Biochemist: The target is a PAS domain-containing protein from Pseudomonadota, possibly just one domain of it: MAAPPIMIADNERNIIYANKSVVNMLSNAEADLRKVLPNFSASRLLGTNIDQFHKNPAHQKNLLATFTSNYKAQIVVGARTFALSANPVINGSGERFGTVVEWNDRTAAK

The starting binder is a nanobody: QVQLVETGGGLVQPGGSLRLSCTASGFTSNILLMTWYRQAPGKQRELVAVIFVSDNDTNYTDSVRGRFTISRDNTKNMVYLQMNSLKPEDTAVYYCNVNSYGSWGQGTQVTVSS

In silico complex, binder last:
């Protein structure tokens, strides 16, 4: 059974982990994504910032800095539509470490 | 209180190898990932490698892929970085972290002299 496509971002929204499933999913979409994100590379996600995927990064920044429970959203990047399910990573003392995001490519399902 | 202690750095010739170790203690929450970063003089700290704890899946930056291997001891909160085929541009202070915790250890100096 394949693991769900998962990405982890730190508090500065830099990608610090991406599993094989999300890398494969984004690789399949890379040509479509590069039409609007010319420098996008699915093989070089680590250390890049997730703000590149959002039209209004300031809104996303505020949300990811404050949310405390699961948040679901949909984003459109060029010809691709992705459903995102995000959860904050908060330690036992209440300190926020980042965000875990599960991705689902909804392009074919619309 | 979380403590991160890096060891194993040293002076090595180009093409050589080093193995770094990190002990993480004081964590009371679930550990999701363990990471290695490095910081060369005058540069920003950069991510080098990460291991996802649940299945030991790993990621590397392009500059170290194929030369560095991150691993961990499943029975302890320890993470390792095996560095092979070292280059002068790998010279940096190396830091570990757990869940992108907001504090850093002292780091361990790696120097690759030409």
């Amino acid at each position: 059974m394949a693991a769900p496509p998962i990405m982890i971002a730190d508090n500065e929204r830099n990608i610090i982990y991406a599993n094989k499933s999300v890398v494969n999913m984004l690789s399949n979409a890379e040509a479509d994504l590069r039409k609007v994100l010319p420098n996008f590379s699915a093989s070089r996600l680590l250390g890049t910032n997730i703000d590149q995927f959002h039209k209004n990064p300031a809104h996303q920044k505020n949300l990811l800095a404050t949310f405390t429970s699961n948040y679901k959203a949909q984003i459109v990047v060029g010809a691709r539509t992705f459903a995102l399910s995000a959860n904050p990573v908060i330690n036992g003392s209440g300190e926020r470490f980042g965000t875990v995001v599960e991705w689902n490519d909804r392009t074919a399902a619309k | 209180q979380v403590q991160l202690v890096e060891t194993g750095g040293g002076l090595v010739q180009p093409g050589g190898s080093l193995r770094l170790s990190c002990t993480a203690s004081g964590f009371t929450s679930n550990i999701l990932l363990m990471t290695w970063y490095r910081q060369a003089p005058g540069k920003q700290r950069e991510l080098v490698a990460v291991i996802f704890v649940s299945d030991n899946d790993t990621n590397y930056t392009d500059s170290v892929r194929g030369r560095f291997t991150i691993s961990r001891d499943n029975t302890k909160n320890m993470v390792y970085l095996q560095m092979n085929s070292l280059k002068p541009e790998d010279t940096a202070v190396y830091y570990c972290n757990v869940n992108s915790y907001g504090s850093w250890g002292q780091g361990t100096q790696v120097t690759v002299s030409s």

With both chains numbered sequentially, where is the site?

Structural biologist: It spans the target's strand residues I8, I16, Y17, V89 and F97, and loops around R44, L46 and N91. The nanobody brings all three CDRs, plus framework L47 against target I16 and L46, and framework D62 in a salt bridge with target R44. Every structure, gain and loss here is calculated, not measured.

Biochemist: What does S29N with F52V do to the binder?

Structural biologist: S29 in CDR1 touches target N91, and F52 in CDR2 rests on target I8 and Y17. The pair is predicted to weaken binding greatly, with no reliable placement on the target. Valine may be too short, but either mutation could be responsible.

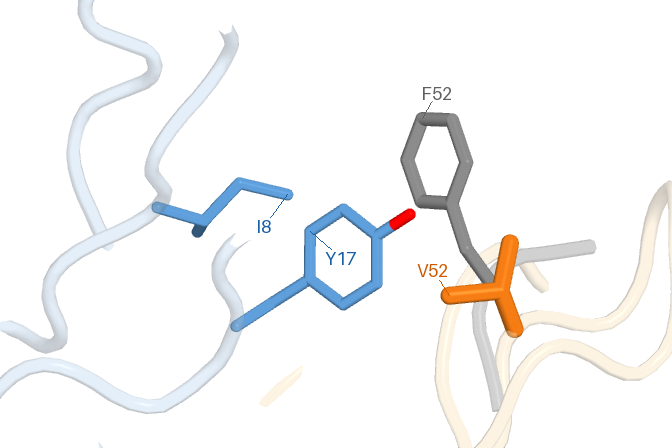
F52V beside target I8 and Y17, with the old side chain gray, the new one orange and target residues blue. Each close-up shows one of several predicted models, with close polar atoms joined by dashes; some don't hold up in repeat predictions, and the text doesn't count them.

Biochemist: And S100V in CDR3?

Structural biologist: S100 only grazes target D10, I16 and F97. The modelled interaction gets much weaker, and the pose is uncertain. Perhaps a branched, nonpolar side chain fits poorly beside charged D10.

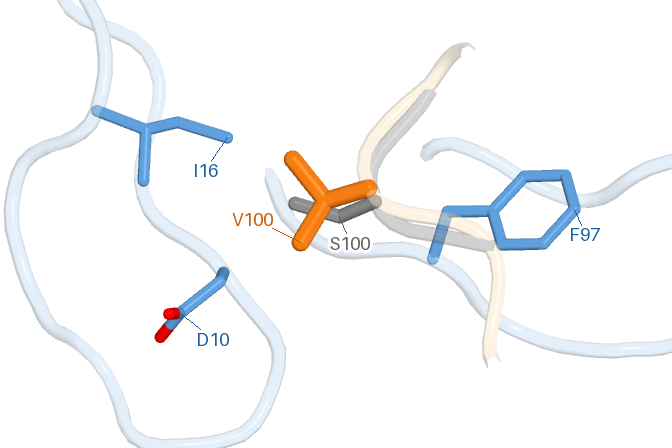
S100V overlaid on the parent pose, near target D10, I16 and F97.

Biochemist: What about N59Q with Y101F?

Structural biologist: N59 in CDR2 contacts target Y17 and L46 and hydrogen-bonds to the backbone of A18. Y101 in CDR3 lies against target E95 and F97. This mutant comes out far behind in the prediction, without a dependable pose. The longer amide or the missing hydroxyl could be the cause.

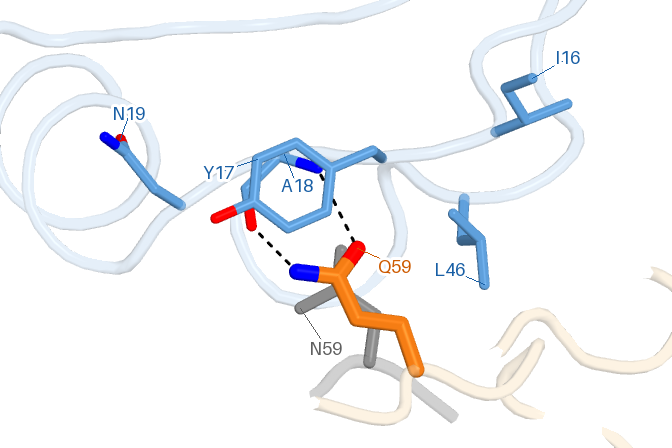
N59Q near target Y17, A18 and L46.

Biochemist: D57F together with G102S?

Structural biologist: D57 in CDR2 leans on target Y17 and hydrogen-bonds to it, while G102 in CDR3 brushes target E95. Predicted binding drops sharply, and no clear arrangement emerges. Phenylalanine cannot keep that hydrogen bond, though G102S may contribute too.

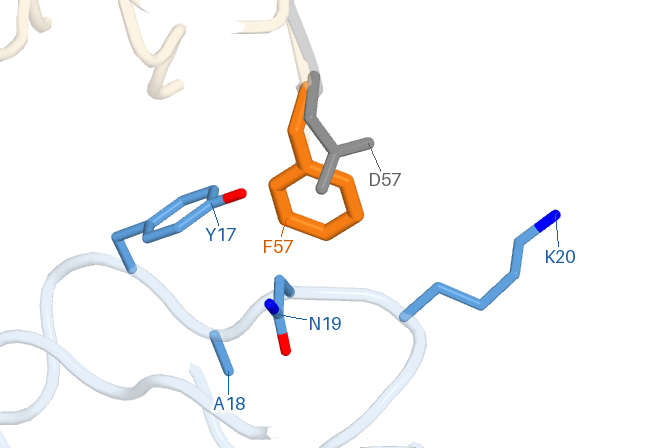
D57F overlaid on the parent pose, near target Y17 and K20.

Biochemist: What happens with V50G?

Structural biologist: V50 in CDR2 sits against target Y17. The modelled interaction becomes far weaker, leaving the docking unresolved. Removing the side chain probably takes away nonpolar support for that ring.

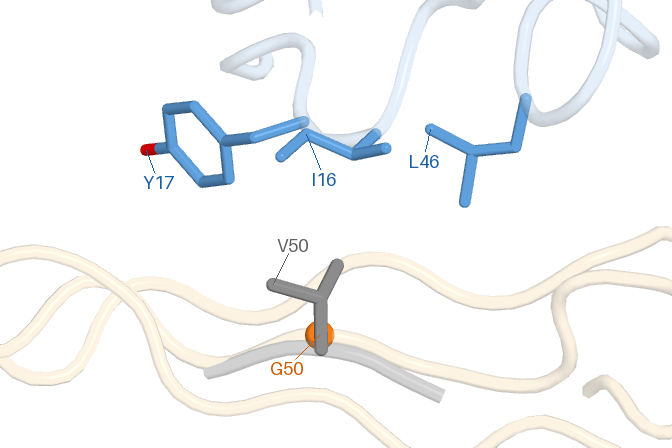
V50G with target I16, Y17 and L46.

Biochemist: Suppose D57F is paired with S29E.

Structural biologist: Those positions meet target Y17 and N91, respectively. The mutant falls far behind in the prediction and has no trustworthy pose. Both D57F mutants fare badly, which casts suspicion on it, but it never appears alone.

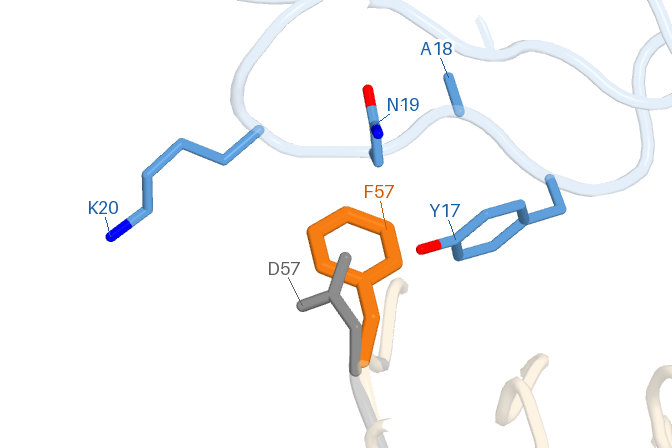
D57F overlaid on the parent pose, beside target Y17 and A18.

Biochemist: How about D55Y with S100W?

Structural biologist: D55 in CDR2 has no lasting target contact, and S100 skims target D10, I16 and F97. Together the mutations are predicted to weaken binding severely, with no settled placement. Given the valine result, position 100 may have little room, although D55Y clouds that inference.

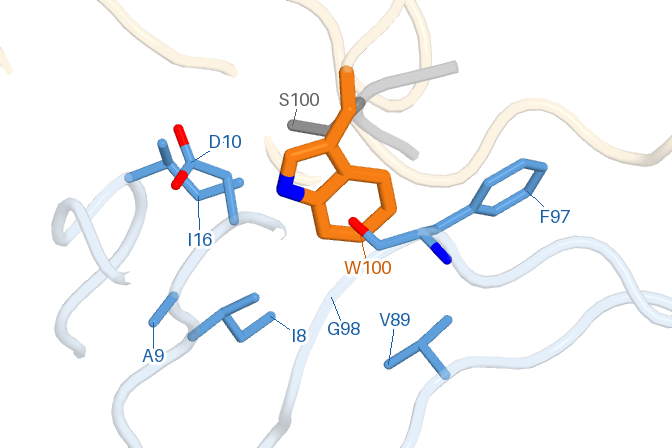
S100W among target D10, I16, V89 and F97.

Biochemist: And N59Y alone?

Structural biologist: This replaces the amide that bonds to the target's A18 backbone, beside Y17 and L46. The modelled interaction gets much weaker, and the orientation is unclear. A bulky ring probably cannot reproduce that short polar link.

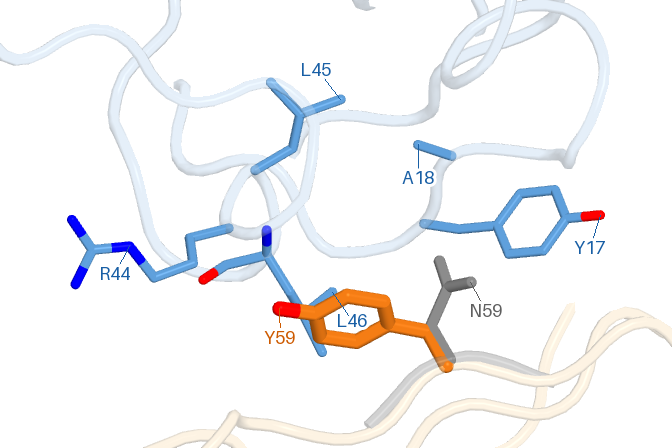
N59Y overlaid on the parent pose, near target Y17, A18 and L46.

Biochemist: What about N59M with S29N?

Structural biologist: The contacts at stake are again the target's A18 backbone, Y17 and L46, plus N91. It comes out well behind in the prediction, with no credible pose. All three replacements suggest that asparagine's length and polarity suit position 59, though only tyrosine is isolated.

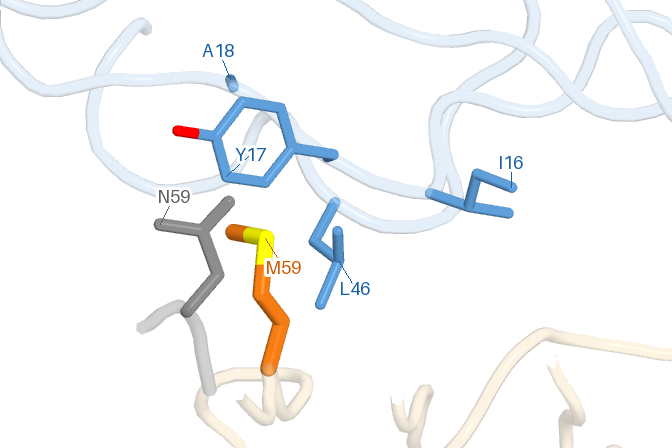
N59M beside target Y17, A18 and L46.

Biochemist: L33F with D55G?

Structural biologist: L33 in CDR1 nestles against target I8 and I16, while D55 holds no steady contact. The pair is predicted to weaken binding, and the pose is doubtful. The ring might crowd the isoleucines, or glycine might loosen CDR2.

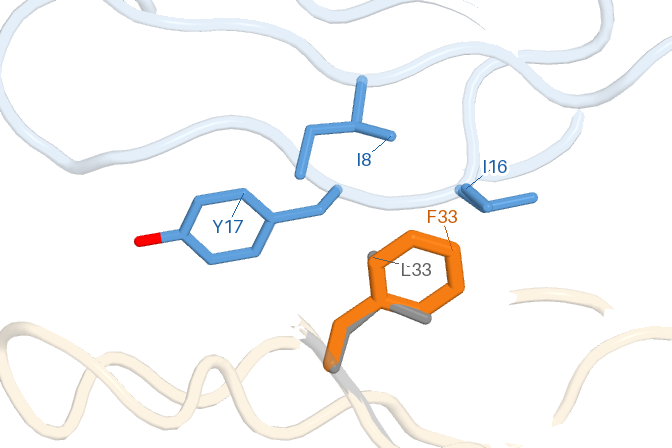
L33F overlaid on the parent pose, near target I8, I16 and Y17.

Biochemist: And L33P by itself?

Structural biologist: Here only the leucine against target I8 and I16 changes. Predicted binding falls steeply, with no convincing placement. Proline has less reach and constrains the backbone, so this patch may need leucine's shape as well as its hydrophobicity.

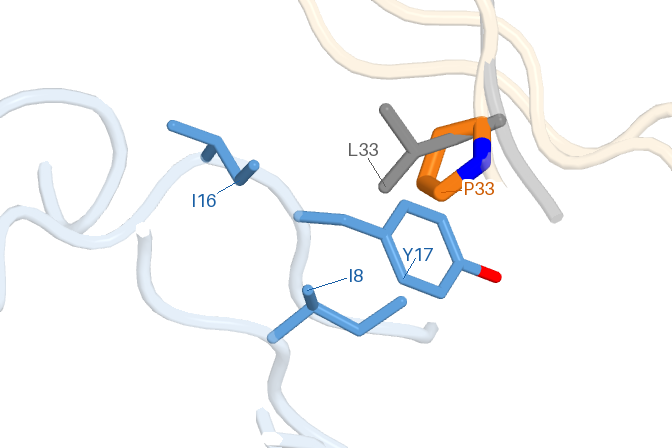
L33P overlaid on the parent pose, beside target I8, I16 and Y17.

Biochemist: What does L32W do?

Structural biologist: L32 in CDR1 touches target V89. The modelled interaction gets far weaker, and the complex is poorly defined. Tryptophan is plausibly too large for the space.

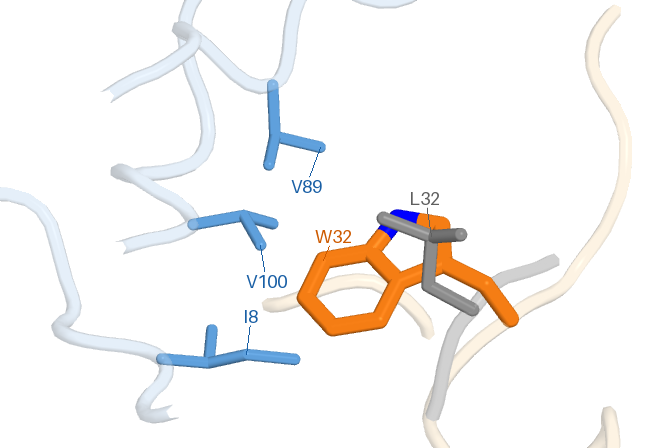
L32W near target I8, V89 and V100.

Biochemist: What about F52M?

Structural biologist: The phenylalanine lies against target I8 and Y17. This mutation is predicted to strengthen binding, and the mutant becomes the parent sequence. Methionine keeps the same partners, so the contacts alone don't explain the gain. Its flexible chain may fit more comfortably.

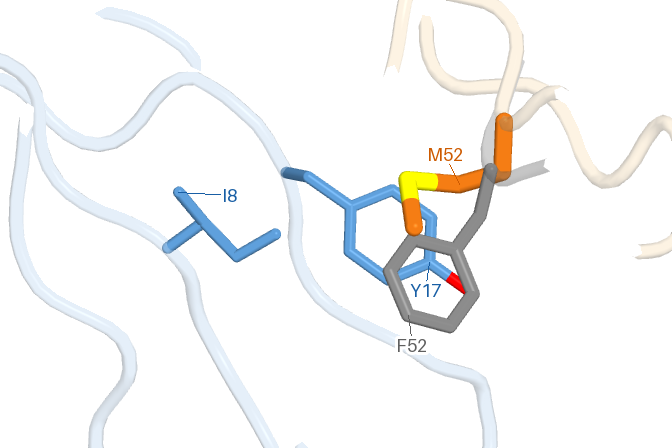
F52M with target I8 and Y17.

Biochemist: On that background, S29G with N99D?

Structural biologist: In this parent sequence, S29 has no steady contact, and N99 in CDR3 rests on target F97. The mutant comes out ahead in the prediction, so both mutations carry forward. G29 makes no lasting contact either, and D99 stays on F97. Elsewhere, binder L33 and N59 pick up target Y17 and binder T61 reaches target L46, while M52 leaves I8. The binder may be reseating, but neither mutation can take sole credit.

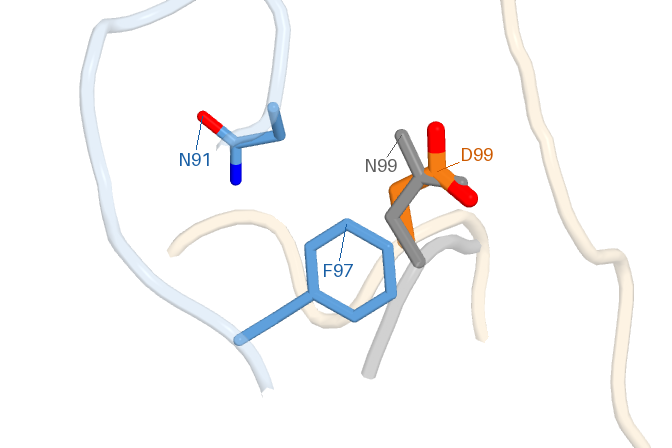
N99D near target N91 and F97.

Biochemist: And L32I with Y101S?

Structural biologist: L32 now touches target F97, while Y101 contacts target N91 and S93 and hydrogen-bonds to the G92 backbone. The modelled interaction gets stronger, making this the parent sequence. I32 meets both N91 and F97, S101 has no steady contact, and N59 loses Y17. In CDR1, T28 hydrogen-bonds to target S93 through backbone and side chain, and N30 bonds to G92, backbone to backbone. Removing the tyrosine may let CDR1 reach that loop, though L32I could matter as much.

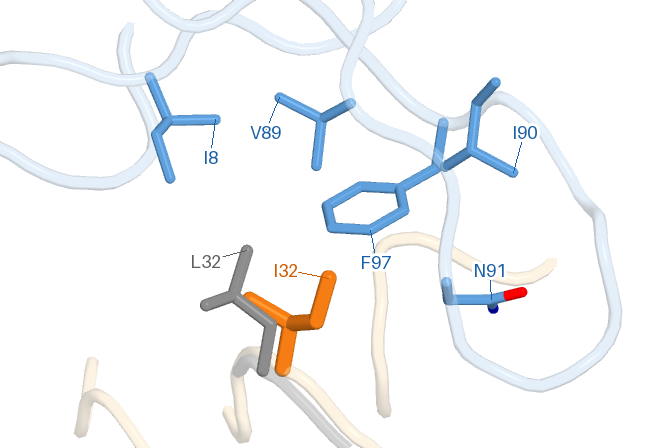
L32I beside target V89, N91 and F97.

Biochemist: What if position 99 reverts, with D99N?

Structural biologist: D99 at this stage hydrogen-bonds to target N91 and lies against N91 and F97. The reversion is predicted to weaken binding, so aspartate stays. N99 keeps only F97, and the T28 and N30 hydrogen bonds vanish, although M52 regains I8. The carboxylate probably holds N91 so that the target loop can meet CDR1.

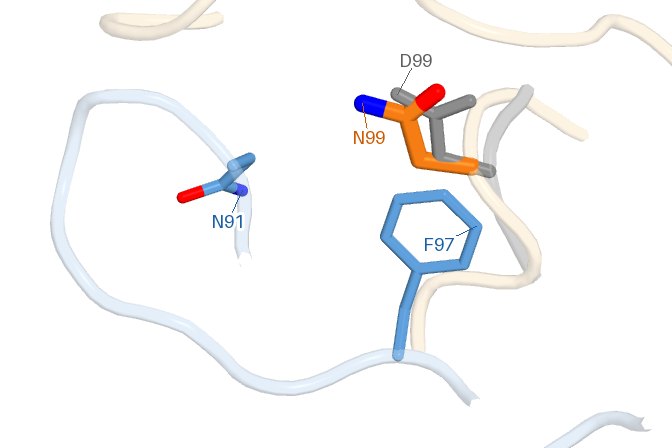
D99N with target N91 and F97.

Biochemist: And V50N?

Structural biologist: V50 touches target Y17 and L46. The mutant comes out far behind the parent sequence in the prediction. N50 hydrogen-bonds to the target's I16 backbone instead, and N59 regains Y17, but L33 loses I8. As with glycine, the likely cost is lost nonpolar packing, which the new bond doesn't repay.

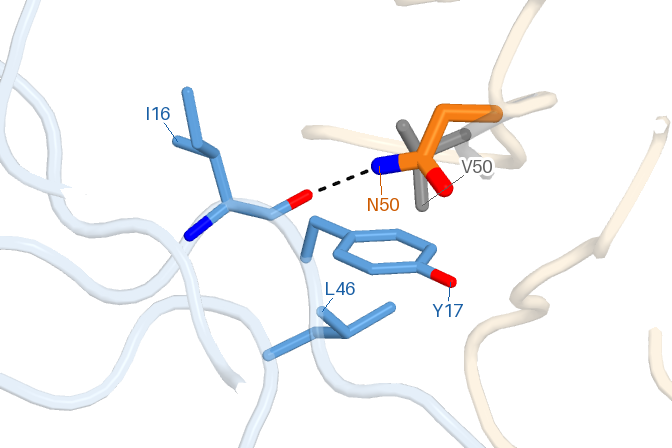
V50N near target I16, Y17 and L46.

Biochemist: Which design is best overall?

Structural biologist: The one carrying S29G, L32I, F52M, N99D and Y101S. It comes out far ahead of the start in the prediction, with a confidently modelled interface: QVQLVETGGGLVQPGGSLRLSCTASGFTGNIILMTWYRQAPGKQRELVAVIMVSDNDTNYTDSVRGRFTISRDNTKNMVYLQMNSLKPEDTAVYYCNVDSSGSWGQGTQVTVSS

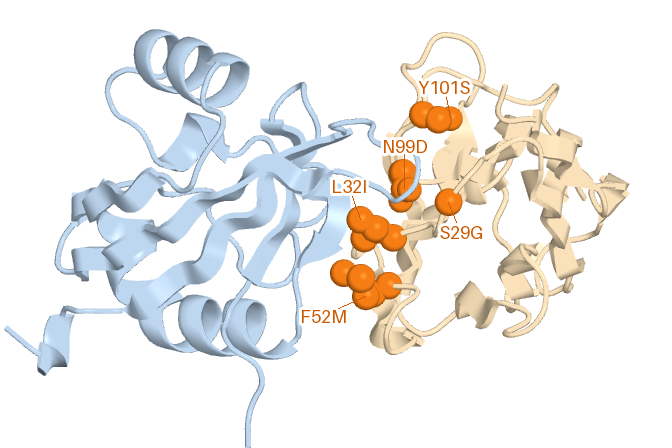
The final complex, with the target pale blue, the binder pale orange and side chains that differ from the start as orange spheres.

Biochemist: So what does this target want from a binder?

Structural biologist: The predictions favor moderately sized nonpolar side chains over the target's I8, I16, Y17 and L46, supplied by binder L33, L47, V50 and M52. Short polar residues border them: D57 bonds to target Y17, and N59 to the A18 backbone. Framework D62 pairs with target R44, and R65 bonds to the target's S43 backbone, though neither is mutated here.

At the target's N91 to S93 loop, the predictions favor aspartate at binder position 99, with I32 alongside, T28 and N30 free to hydrogen-bond, and a small S100 against target F97. They disfavor glycine or asparagine at 50, proline at 33, tryptophan at 32, tyrosine at 59 and valine at 100. Aromatic rings at 33, 57 and 100 also look risky, though that evidence comes only from paired mutations.